Engineer: The target is a tetratricopeptide repeat-containing protein from Virgisporangium aurantiacum, possibly just one domain. The site is a mostly helical surface of glycines and hydrophobic side chains, with some polar and charged residues.

Target: MYCRVDRLEEAIDHLNQAAALARHTGDRKAEGHALEVLSFVDLMRGNPAVAADHARQAIEIFRHAGLPLGEGITLGRLAMACLKLRRFDDAIRYGNESIAIGTDIGDRMGQAFS

Starting 84-residue minibinder: MPSRRDRRRLRELKREKRRLARQIKEKALREYRRRHPGNPYGGVELARILQYLPIIQMAIDAVIKSGDVEEAERLVRRLRRVLE

This is the structural model for those sequences.
Amino acid sequence: MYCRVDRLEEAIDHLNQAAALARHTGDRKAEGHALEVLSFVDLMRGNPAVAADHARQAIEIFRHAGLPLGEGITLGRLAMACLKLRRFDDAIRYGNESIAIGTDIGDRMGQAFS
Amino acid sequence: MPSRRDRRRLRELKREKRRLARQIKEKALREYRRRHPGNPYGGVELARILQYLPIIQMAIDAVIKSGDVEEAERLVRRLRRVLE
Repeated sequence: MYCRVDRLEEAIDHLNQAAALARHTGDRKAEGHALEVLSFVDLMRGNPAVAADHARQAIEIFRHAGLPLGEGITLGRLAMACLKLRRFDDAIRYGNESIAIGTDIGDRMGQAFS
Repeated sequence: MPSRRDRRRLRELKREKRRLARQIKEKALREYRRRHPGNPYGGVELARILQYLPIIQMAIDAVIKSGDVEEAERLVRRLRRVLE
């Protein structure tokens, strides 16, 4: 019985459908989030190359849409994929970018609340 | 087989990496405490560091274990940029 494998495959199918629908309707935030979650599921399946491809797509969408929180999360996914691909320089670079975005958001939003 | 000089340098880089990682976490904690409690994004940096700094350290440790001094130095420099 392949319940966990079947659930991951079902999740991937659902996420692909969600990404396609979001793309069709122009909902960039939903498309980016679906691709970000796909990258995480790809990592859980042991497919880091596929995970990196989905992560890169989501990052580009979040950048163009001005959604830095999603961009930062997805850079972290890309860093983990790079680590598993033994691309250690890239893993550190993308991890540092994710941290830098978090710092920038925290500092600028903190100043606004003061 | 790494030379005695290379083994010494790799040990120094491992110590520097651990030192930098400690400083990065300490800075993030200070910045988190400094930020306004009502800021919904005040904890994002700290969360990212806690989640991803171990991955970064694993990458550097793998290169140190491989004996590649030049690459290890480059990666430790990249880690230092988090503080800059």

Analyst: All structures and binding effects here are computed, not measured.

Engineer: Binder Y41, in helix 2, touches target L69, I105 and M109. I claim Y41P binds better than the start. Agree or disagree?

Analyst: Disagree; it is predicted to bind worse, and has no reliable pose. Proline removes the aromatic ring and restricts the backbone, either of which could hurt.

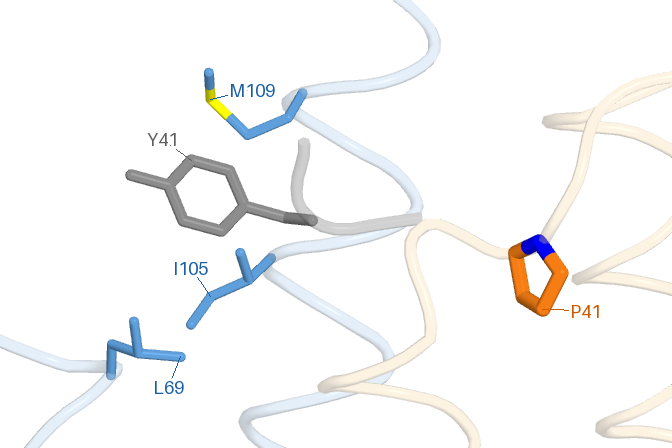
Y41P overlaid on the earlier pose, with the old side chain gray, the new orange, and target L69, I105 and M109 blue. Each close-up shows one of several predicted models, with close polar atoms joined by dashes; the discussion ignores those that don't recur across predictions.

Engineer: Binder Y52, in helix 2, rests against target G76. Would Y52L make a stronger or weaker binder?

Analyst: Much stronger, as modelled, making it the running best. Leucine touches target G76, G95 and I99, while binder V44 gains target I105. The smaller side chain probably fits the shallow hollow over these glycines better.

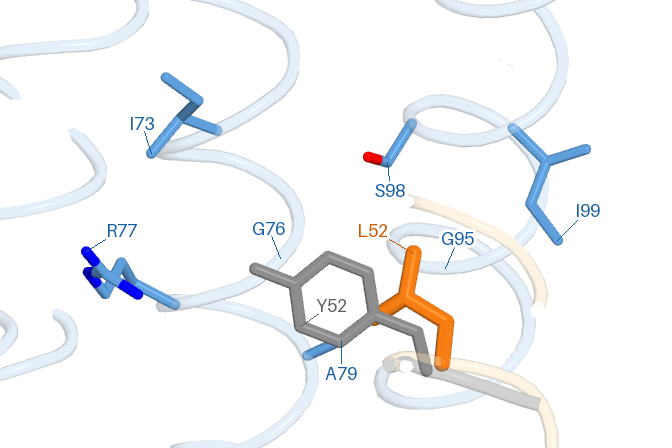
Y52L with target residues including G76, G95 and I99.

Engineer: Binder V63 touches target F88. In helix 3, binder R78 salt-bridges target D89, touches I92 and makes a backbone hydrogen bond with N96. Does V63D+R78Y push affinity up or down?

Analyst: Sharply down, in the prediction, with no dependable placement. Putting a carboxylate beside phenylalanine and removing a salt bridge could both contribute.

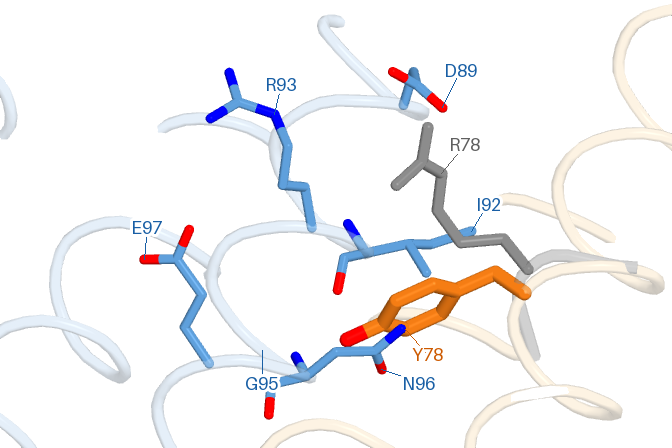
R78Y overlaid on the earlier pose, near target D89, I92 and N96.

Engineer: Binder I55, in helix 2, meets target M80 and L83. I claim I55Y beats the running best. Agreed?

Analyst: No; computed binding is far worse, and the pose uncertain. Tyrosine may be too bulky for this hydrophobic spot.

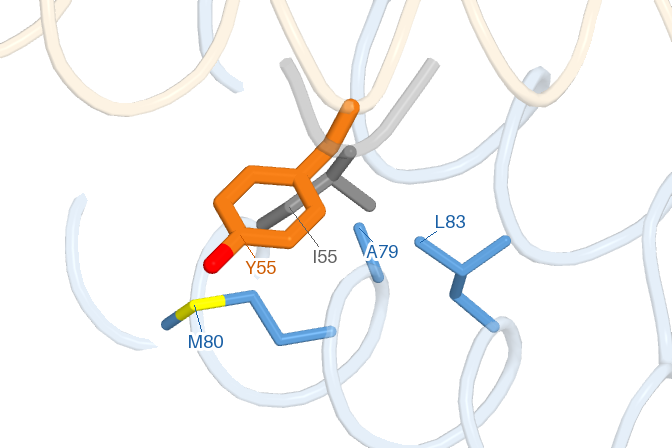
I55Y with target A79, M80 and L83.

Engineer: Binder R48, in helix 2, lies along target G72, I73, S98 and I99, hydrogen-bonding to S98. Is R48I stronger or weaker?

Analyst: Much weaker, by prediction, without a trustworthy pose. Isoleucine branches near the backbone and may fit poorly where a long, flexible chain lies.

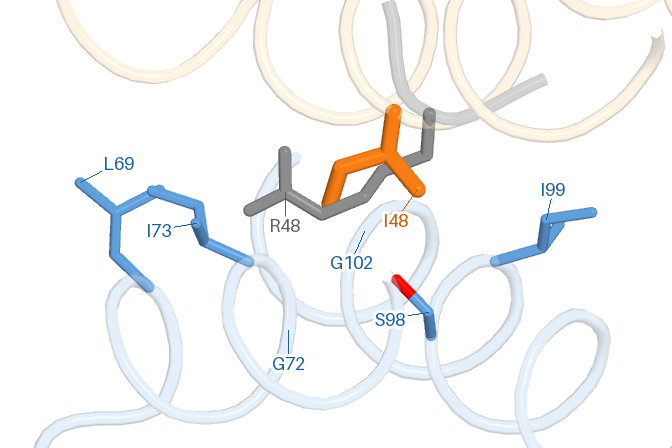
R48I with target residues including G72, I73, S98 and I99.

Engineer: Binder Y41 now touches target I105 and M109. One turn along, binder E45 meets target G102 and hydrogen-bonds to T103. Which way does Y41N+E45R move affinity?

Analyst: Far down, as computed, leaving the placement unclear. Lost ring packing or a reversed charge beside target T103 might be responsible.

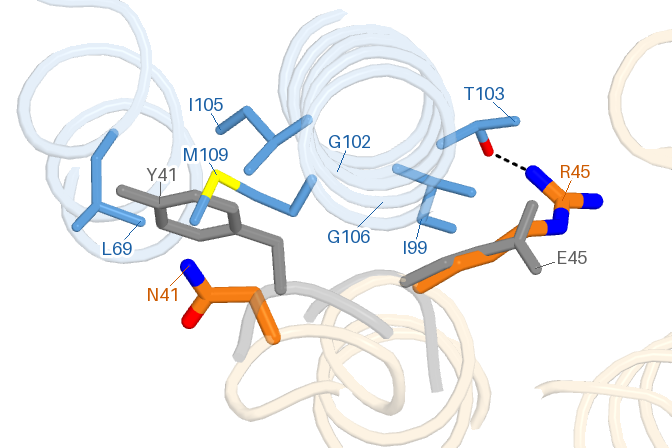
Y41N+E45R near target G102, T103, I105 and M109.

Engineer: Binder R78 still contacts target D89, I92 and N96. I claim R78Q alone improves binding. Agree or disagree?

Analyst: Disagree; predicted binding is far worse. Glutamine keeps the contacts with target I92 and N96 but loses the D89 salt bridge, suggesting the charge matters. Elsewhere, binder Y41 regains target L69, and binder V44 loses target I105.

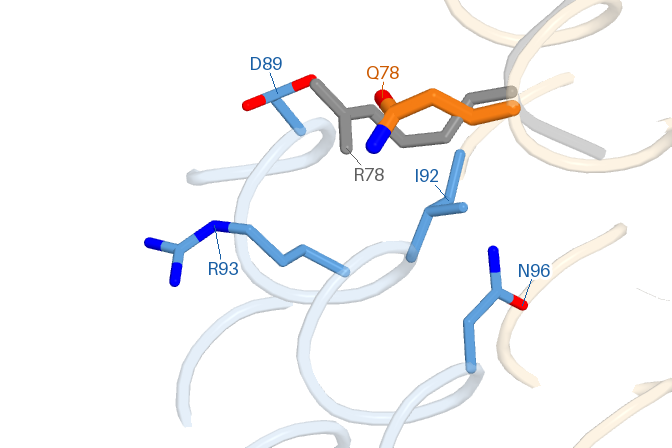
R78Q with target D89, I92, R93 and N96.

Engineer: Binder R35, in helix 1, touches target G106 and salt-bridges D107, while binder V63 meets target F88. Would you call R35S+V63A stronger or weaker?

Analyst: Much weaker, in the model, with no convincing pose. Shortening these side chains probably sacrifices charge pairing and hydrophobic cover, in unknown proportions.

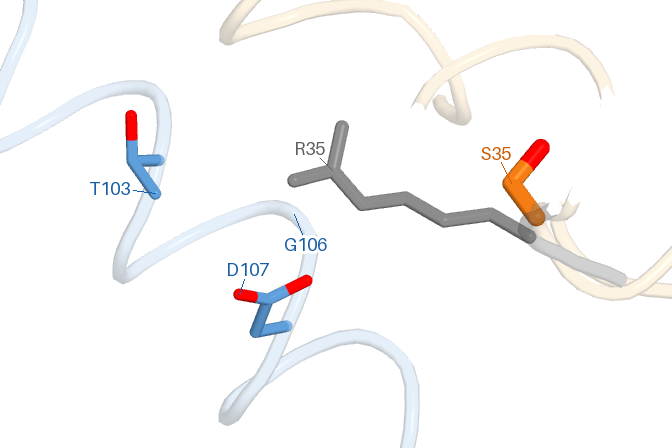
R35S overlaid on the earlier pose, near target T103, G106 and D107.

Engineer: Binder R48 still contacts target G72, I73, S98 and I99. Farther along helix 2, binder A62 touches target F88. Does R48M+A62M send affinity up or down?

Analyst: Up, by prediction, so this candidate becomes the running best. Binder M48 touches target G72, binder M62 keeps target F88, and binder I55 gains target A79. Unbranched methionine may fit where isoleucine doesn't, or cover phenylalanine better than alanine; neither change is isolated.

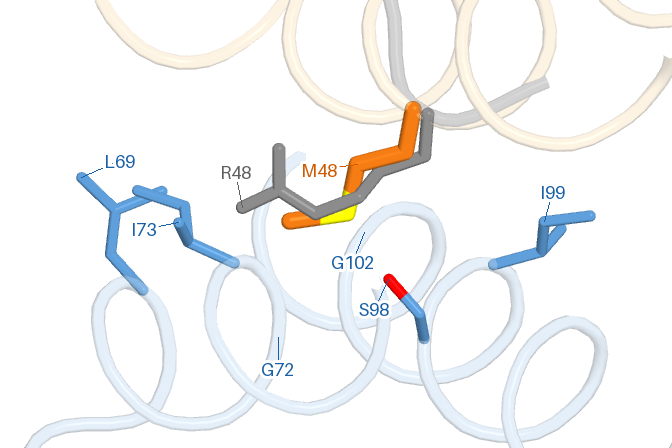
R48M with target residues including G72, I73, S98 and I99.

Engineer: Binder R34, in helix 1, salt-bridges target D107, and binder E45 meets target G102 and T103. I claim R34H+E45H beats the running best. Do you agree?

Analyst: No; modelled binding is far worse. Binder H45 keeps its hydrogen bond to target T103 but loses G102. Binder H34 has no lasting contact, and binder R35 releases target G106 and D107, though binder L52 gains target S98. Losing both salt bridges may contribute.

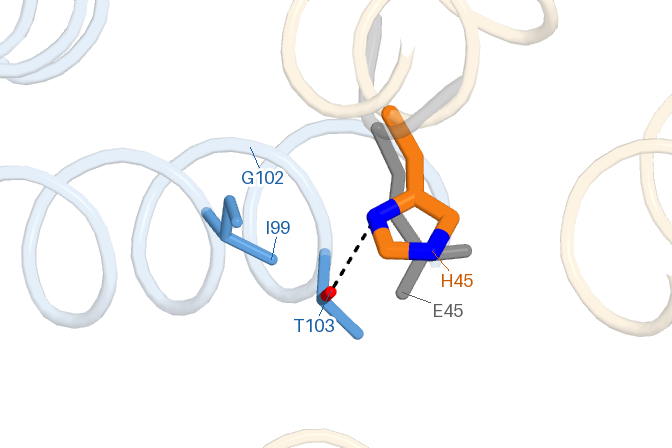
E45H with target I99, G102 and T103.

Engineer: In this running best, binder Y41 touches target I105 and M109. Would Y41P be stronger or weaker here?

Analyst: Much weaker, as predicted, and again without a reliable pose. Proline seems a poor substitute in both backgrounds.

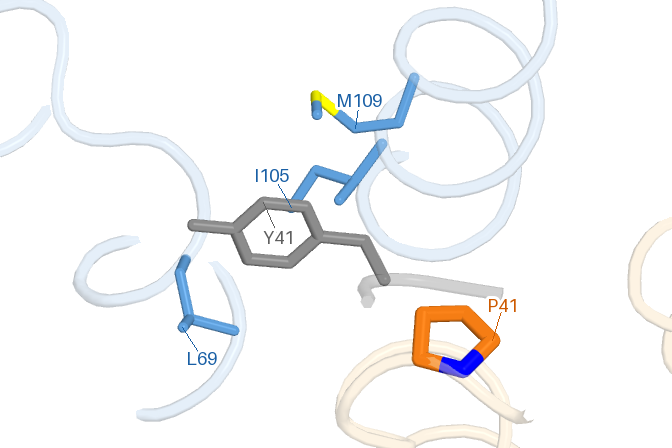
Y41P overlaid on the earlier pose, near target L69, I105 and M109.

Engineer: In helix 3, binder L75 touches target D89 and I92. Binder R78 salt-bridges target D89 and contacts I92, R93 and N96. Does L75M+R78M raise or lower affinity?

Analyst: It greatly lowers computed affinity. Binder M75 meets target F88 and I92, while binder M78 keeps target I92, R93 and N96. Binder I55 and R74 lose packing against target A79 and D89, respectively. As with R78Q, the missing salt bridge is a plausible cause.

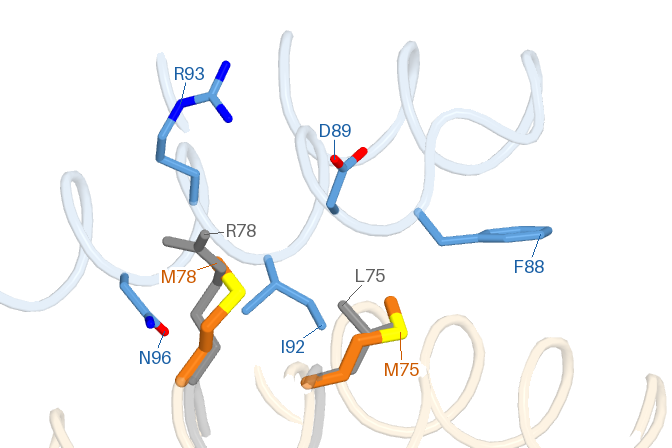
L75M+R78M with target F88, D89, I92, R93 and N96.

Engineer: In helix 2, binder I49 touches target I99, while binder P54 has no consistent partner. I claim I49K+P54Y binds better. Agree or disagree?

Analyst: Agree; it is predicted to bind better and becomes the running best. Binder K49 keeps target I99, and binder Y54 reaches target M80. Binder M48 gains target S98 and I99, and binder Q51 gains target G76, although binder R34 loses its salt bridge and R35 its packing. Replacing proline may regularize the helix while adding contact, but the changes can't be separated.

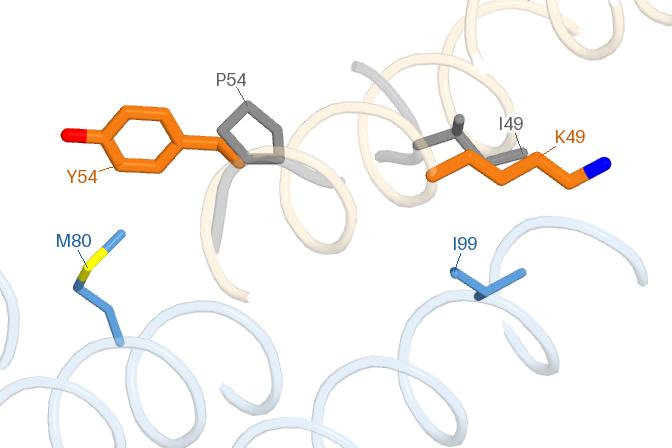
I49K+P54Y with target M80 and I99.

Engineer: Binder M58, in helix 2, leans on target L83. Is M58K stronger or weaker?

Analyst: Neither; expected binding is comparable, so the running best stays. Lysine still touches target L83, probably through its hydrocarbon stem.

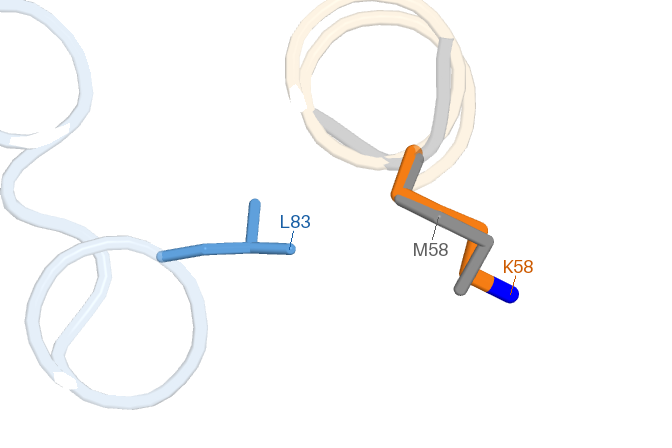
M58K with target L83.

Engineer: Binder Q23 and Y32, in helix 1, make no persistent target contact. Does Q23R+Y32S push affinity up or down?

Analyst: Neither direction, the prediction suggests, and the changes aren't kept. The new residues also stay off the target, which likely explains it.

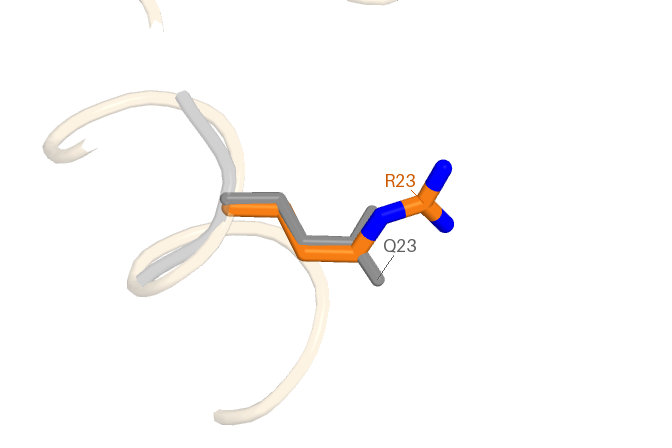
Q23R, with no target residue close enough to draw.

Engineer: Binder H36, in a loop, touches target G106. I claim H36Y beats the running best. Agreed?

Analyst: No; predicted binding is about equal, so histidine stays. Tyrosine keeps target G106 and adds a hydrogen bond to D107. The contacts don't explain why that brings no gain.

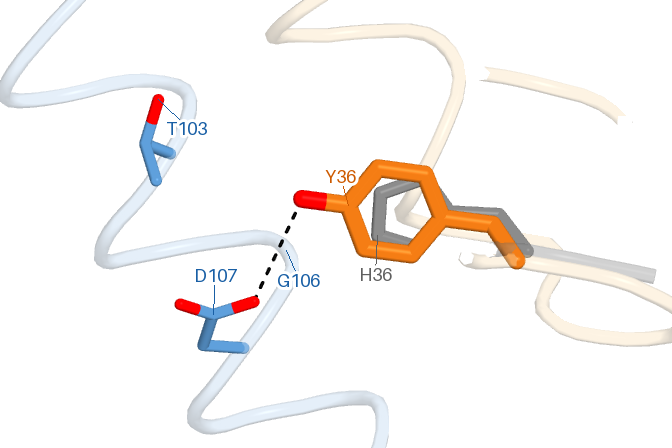
H36Y with target T103, G106 and D107.

Engineer: Which candidate is best overall?

Analyst: The one carrying R48M+I49K+Y52L+P54Y+A62M. It has a confidently modelled interface and is predicted to bind far better than the start.

Its sequence: MPSRRDRRRLRELKREKRRLARQIKEKALREYRRRHPGNPYGGVELAMKLQLLYIIQMAIDMVIKSGDVEEAERLVRRLRRVLE

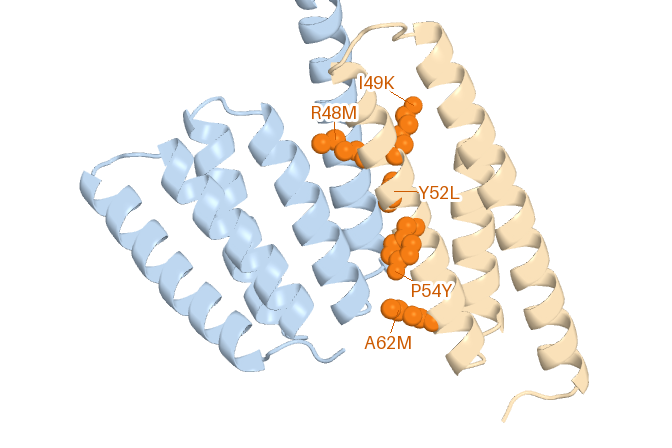
The final complex, with the target pale blue, the binder pale orange and the changed side chains as orange spheres.

Engineer: What does this target want from a binder?

Analyst: The predictions favor a largely hydrophobic face on binder helix 2: leucine at 52 near target G95 and I99, an unbranched chain at 48, and compact I55 against target A79, M80 and L83. Binder Y54 meets target M80, and binder M62 and V63 cover target F88, though their support comes only from paired changes.

They also favor positive charge at binder 78, facing target D89. At the other end, they favor keeping aromatic binder Y41 and, less certainly, binder E45 and R35 opposite target T103 and D107. Binder positions 23, 32, 36 and 58 tolerate the changes tried. In the binder, the predictions argue against proline at 41, isoleucine at 48, a bulky ring at 55 and an uncharged side chain at 78.